# Mutating a nanobody against a Chlamydiota nucleotidyl transferase domain

The target is a polymerase nucleotidyl transferase domain-containing protein from Chlamydiota.

Target sequence: MLLKSASKILKQHKEELAEQGGRSLAIFGSVARNESTSKSDVDILIDFDSKRGVFAFVGLKSYLENLLDCNIDLVTKDALHPALKSKILCEAENVF

Starting nanobody, numbered sequentially rather than by an antibody scheme: EVQLVESGGGLVQAGGSLRLSCVASGIDSLSGSLAWYRQPPGNERDWVATILSGRTAYADSVKGRFTVSRDNAKNTLYLQMNSLEPEDTATYYCWDGNFRIWGQGTLVTVSS

All structures and binding effects here are predictions from modelled interfaces, not measurements.

## CDR2 and CDR3 at the target's strands

The first mutant carries S53D in CDR2, where the serine lies against target F28 and hydrogen-bonds to target D43. The change seems to hurt predicted binding, so the starting design remains the reference, the best design so far. The nanobody shifts to another pose, in which D53 has no lasting partner. A carboxylate beside target D43 is probably repelled where a neutral hydroxyl can bond.

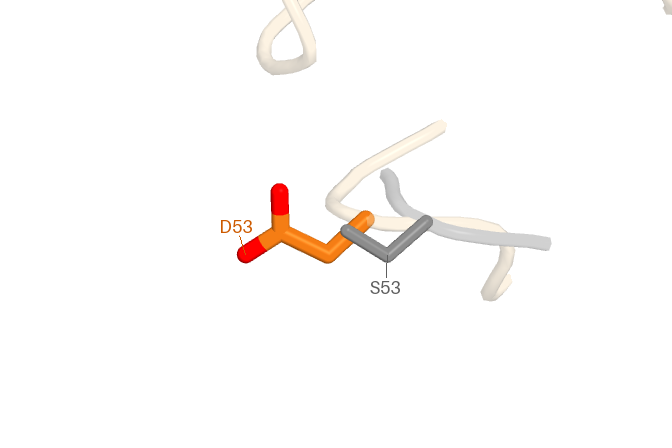
S53D, with the old binder laid onto the new pose, the old side chain gray and the new one orange; target residues, blue in these close-ups, are too distant to appear. The close-ups each come from a single predicted structure, whose polar contacts are dashed; a bond that most other predictions lack is treated as absent in the text.

Next come N98D and F99L in CDR3. N98 touches target F57 and hydrogen-bonds to the backbone of target L74 and T76 and to the T76 side chain, while F99 rests on target V54 and F57. Relative to the reference, the pair makes the predicted interaction far weaker. No reliable pose emerges. Aspartate lacks asparagine's hydrogen-bond donor and leucine offers less surface than phenylalanine, so either could be responsible.

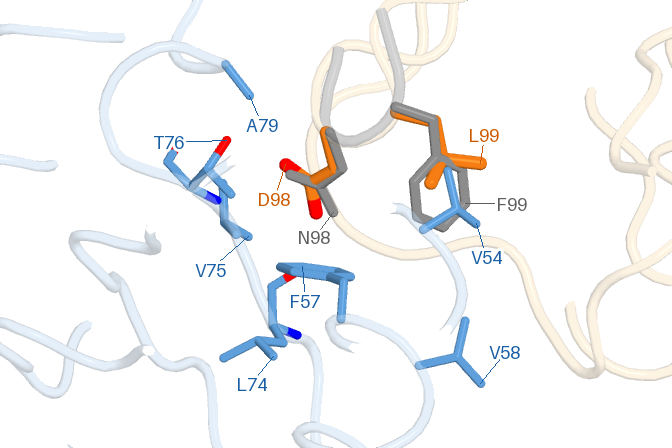
N98D and F99L laid onto the earlier pose, near target V54, F57, L74 and T76.

R55Y replaces a CDR2 arginine that touches target L84 and forms a salt bridge with E91, but also sits near the target's positive R33 and K87. Predicted binding holds, and the reference keeps arginine. The tyrosine lies against target F28, L84, K87, I88 and E91 and hydrogen-bonds to R33 and E91. Broader packing and relief from repulsion may just offset the lost salt bridge.

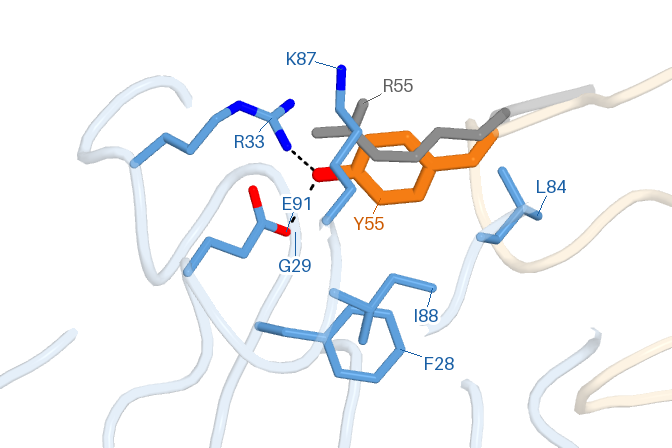
R55Y among target F28, R33, L84, K87, I88 and E91.

N98K alone replaces the amide bonded to target L74 and T76 with a long, charged side chain. I'd call it a heavy loser for predicted binding. The pose changes, and K98 finds no consistent contact. Lysine probably cannot reproduce the short amide's arrangement of donor and acceptor against the strand.

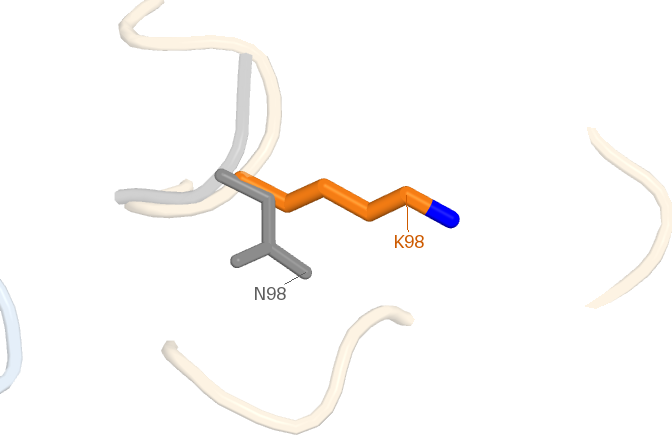
N98K, with the old binder laid onto the new pose and no target residue near enough to draw.

N98W and F99I alter both that strand-bound asparagine and the phenylalanine on target V54 and F57. With these mutations, the nanobody is expected to bind less strongly. W98 settles on target V54, F57 and V58 without bonding to the strand, and I99 reaches only V54. Hydrophobic contact from tryptophan apparently does not repay the lost hydrogen bonds and phenyl ring.

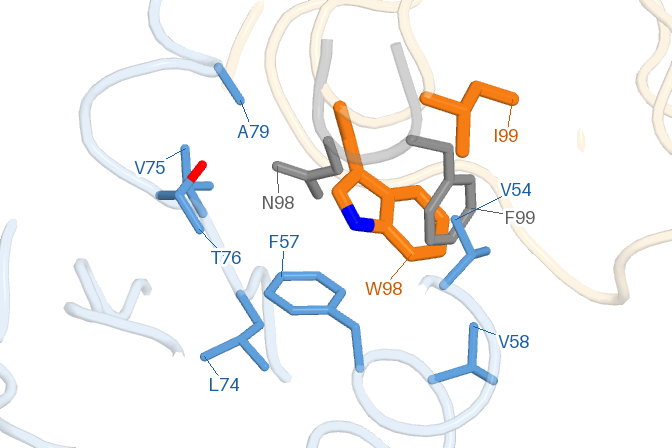
N98W and F99I beside target V54, F57, V58, L74 and T76.

## CDR1 and its CDR2 neighbours

S33W replaces a CDR1 serine that touches target A79 and hydrogen-bonds to its backbone. In this mutant, the computed interaction is greatly weakened. The nanobody has no dependable placement, perhaps because a broad, rigid indole cannot fit the space beside target A79.

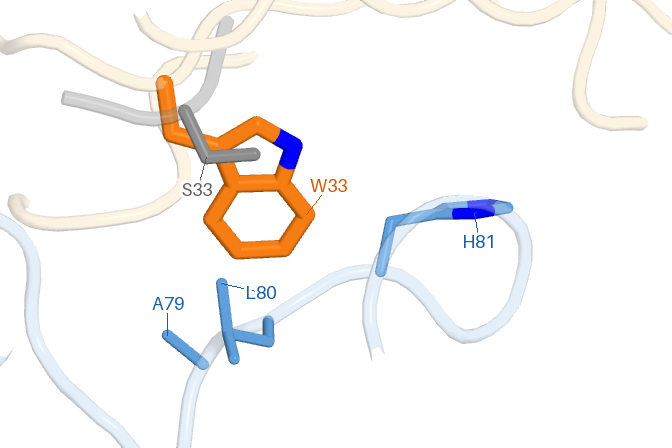
S33W next to target A79, L80 and H81.

The next mutant combines S29D, at a serine that only grazes target K61, with S53K, at the serine contacting target F28 and D43. The changes seem to hurt predicted binding badly. Without a trustworthy pose, contacts cannot explain the loss. Disrupting the hydrogen bond to target D43 is a plausible cause, though S29D may contribute.

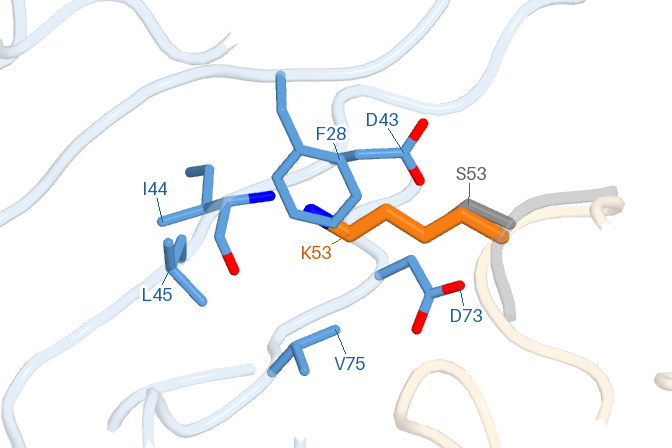
S53K laid onto the earlier pose, near target F28, D43, D73 and V75.

S31H enlarges a CDR1 serine at the fringe of target K61, D73 and L74. Relative to the reference, it makes the modelled interaction neither stronger nor weaker, and it is not kept. Histidine does lean on target K61 and D73, but contact with these charged side chains may gain little over leaving them in water.

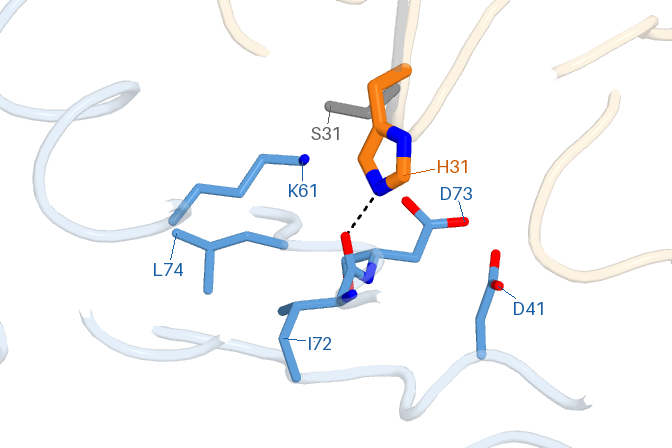
S31H near target K61, D73 and L74.

## The hydrophobic patch around target L84 and the adjoining strand

L52V shortens a CDR2 leucine that rests on target V75 and I88. Predicted binding improves, and this mutant becomes the reference. Valine keeps those partners and adds target F28 and L84. Elsewhere, binder V2 and I27 meet target F55, while binder G32 and R70 lose their polar links to target D73. The compact, branched side chain probably lets the nanobody settle more snugly onto the hydrophobic surface.

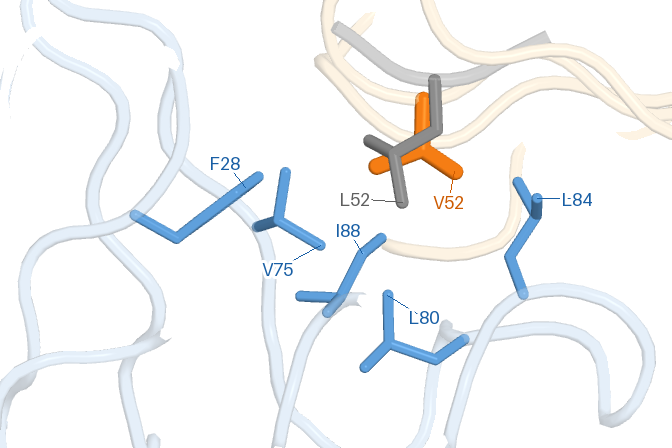
L52V among target F28, V75, L80, L84 and I88.

S33V and N98H replace the serine bonded to target A79 and the asparagine bonded to target L74 and T76. I'd call the pair a major loser for computed binding. The nanobody adopts a different pose, with V33 on target N66 and L67 and H98 hydrogen-bonded to target D69. Losing both backbone anchors likely unseats it, although their effects cannot be separated.

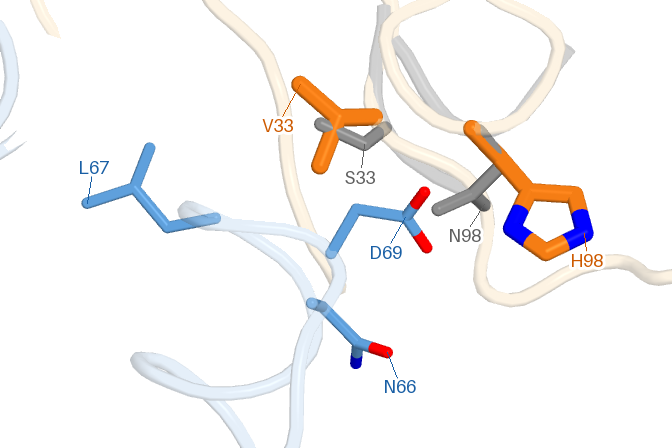
S33V and N98H, with the old binder laid onto the new pose, near target N66, L67 and D69.

S33Q lengthens the same serine at target A79, while R55F replaces the arginine that now touches target L84 and I88 and pairs with E91. So mutated, the nanobody is predicted to bind more strongly, and both mutations join L52V in the reference. Q33 hydrogen-bonds to the backbone of target T76 and L80 and to the T76 side chain, and touches V75, A79 and L80. Binder F55 covers target F28, L84 and I88, giving up the salt bridge along with the nearby repulsion. The gain could come from glutamine's flexible polar reach, from the ring's fit to the patch, or from both.

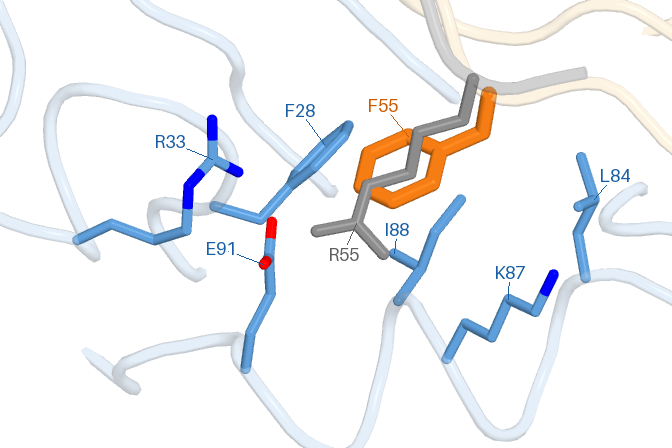
R55F among target F28, R33, L84, K87, I88 and E91.

S53R and N98Q lengthen the serine bonded to target D43 and the asparagine bonded to target L74 and T76. In this mutant, the predicted interaction is sharply weakened. R53 forms salt bridges with target D41, D43 and D73, and Q98 still bonds to T76. However, the bond to target L74 disappears, as does that between binder Q33 and the target T76 side chain. The longer residues may disturb a precise hydrogen-bond network at a cost that surface salt bridges cannot cover.

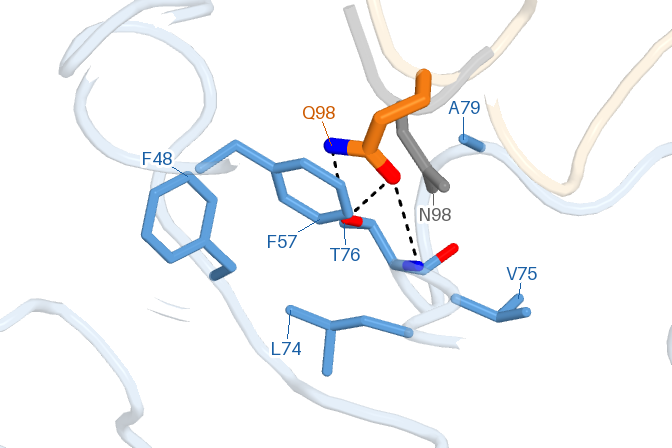
N98Q beside target F57, L74, V75 and T76.

## Loop contacts across the target's helices and strands

A57Q changes a CDR2 alanine lying on target L84, and F99V shrinks the ring that now spans target V54, F57 and V58. The changes seem to do serious harm to predicted binding. Q57 touches target A83 as well as L84, but V99 falls short of target V58, and binder I27 leaves target F55. Reduced coverage of that helix is a likely cause, consistent with the other F99 mutants, though none isolates this position.

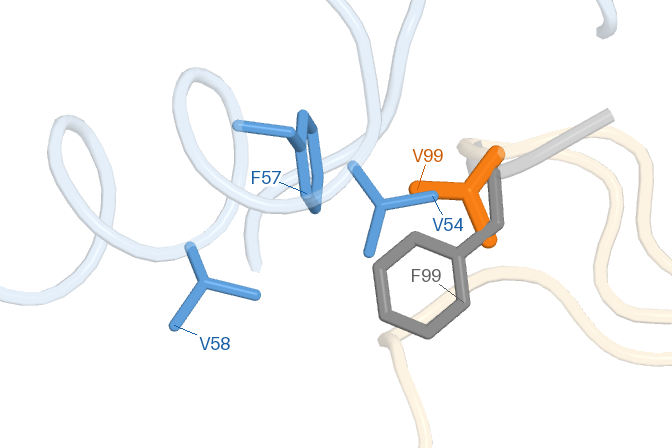
F99V against target V54, F57 and V58.

G32A adds a methyl group to a CDR1 glycine that only skims target D73, L74 and V75. Alongside it, F55Y adds a hydroxyl to the binder's ring on target F28, L84 and I88. Relative to the reference, the pair makes the computed interaction stronger, and both are carried forward. A32 rests against target D73. Y55 keeps the ring's contacts, extends to target K87 and E91, and hydrogen-bonds to R33 and E91. Tyrosine plausibly suits a hydrophobic patch with a charged rim, but the alanine may account for some or all of the gain.

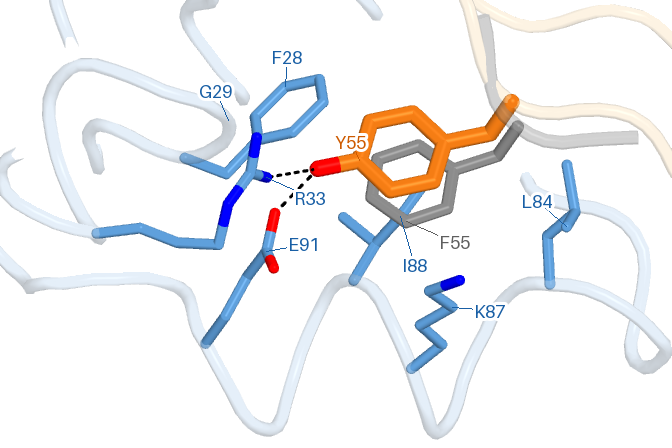
F55Y among target F28, R33, L84, K87, I88 and E91.

Q33W replaces the glutamine bonded to target T76 and L80, and G97I enlarges a CDR3 glycine that hardly reaches target T76 and A79. Predicted binding worsens greatly. W33 touches only target V75, and I97 meets target A79. Glutamine's hydrogen bonds vanish, and binder V2 and I27 part from target F55. As with S33W, an indole seems ill suited to this site, and isoleucine may add crowding.

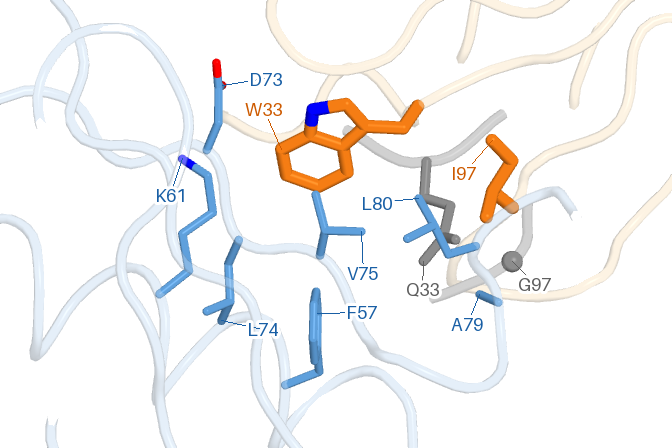
Q33W and G97I near target D73, L74, V75, A79 and L80.

T56A trims a CDR2 threonine in marginal contact with target L84, while N98V replaces the amide bonded to target L74 and T76. I'd call this mutant a loser for expected binding. A56 remains marginal. V98 still sits against target F57 and T76 but makes no hydrogen bonds, and binder Q33 loses its hold on target L80. This suggests that filling the space at position 98 is not enough without the amide.

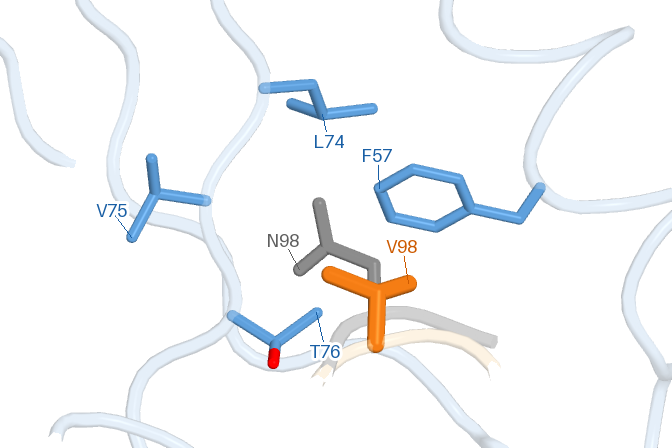
N98V beside target F57, L74, V75 and T76.

Y55R restores arginine in place of the tyrosine that covers the patch and bonds to target R33 and E91. It comes with G97A, at the glycine just brushing target T76 and A79. With these mutations, the nanobody is predicted to bind about as strongly, so the reference stands. R55 touches target L84 and I88 and regains the E91 salt bridge, at the price of lying near target R33, while A97 stays peripheral. As with R55Y, arginine and tyrosine appear to trade comparable advantages.

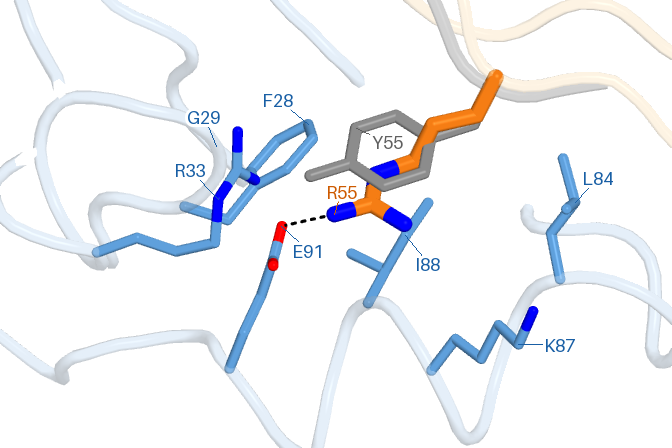
Y55R among target F28, R33, L84, K87, I88 and E91.

## The whole interface

The best design carries G32A, S33Q, L52V and R55Y. It has a confidently modelled interface and is predicted to bind far better than the starting nanobody.

Final sequence: EVQLVESGGGLVQAGGSLRLSCVASGIDSLSAQLAWYRQPPGNERDWVATIVSGYTAYADSVKGRFTVSRDNAKNTLYLQMNSLEPEDTATYYCWDGNFRIWGQGTLVTVSS

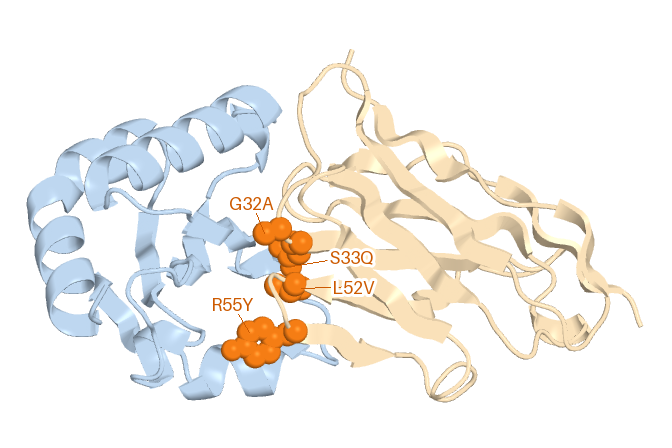
The final complex, with the target pale blue, the binder pale orange and the side chains that differ from the start as orange spheres.

Along the target's L74 to L80 stretch, the predictions favor neutral amides that can hydrogen-bond to backbone. Asparagine at binder position 98 is the clearest case, since every mutant replacing it fares worse, although only N98K does so alone. Glutamine at 33 and alanine at 32 fit beside it, each having arrived with another mutation. Nearby, a small, neutral serine at binder position 53 suits target D43 and D73.

On the patch formed by target F28, V75, L84 and I88, the predictions favor valine over leucine at binder position 52, the only gain traced to a single mutation. Position 55 suits a side chain that combines hydrophobic contact with a polar tip for target E91, and tyrosine and arginine do about equally well. On the helix bearing target V54, F57 and V58, phenylalanine at binder position 99 appears preferable to smaller aliphatic residues.

The predictions argue against charge at binder position 53, tryptophan at 33, and trading hydrogen bonds to the target's strand for bulk or extra salt bridges.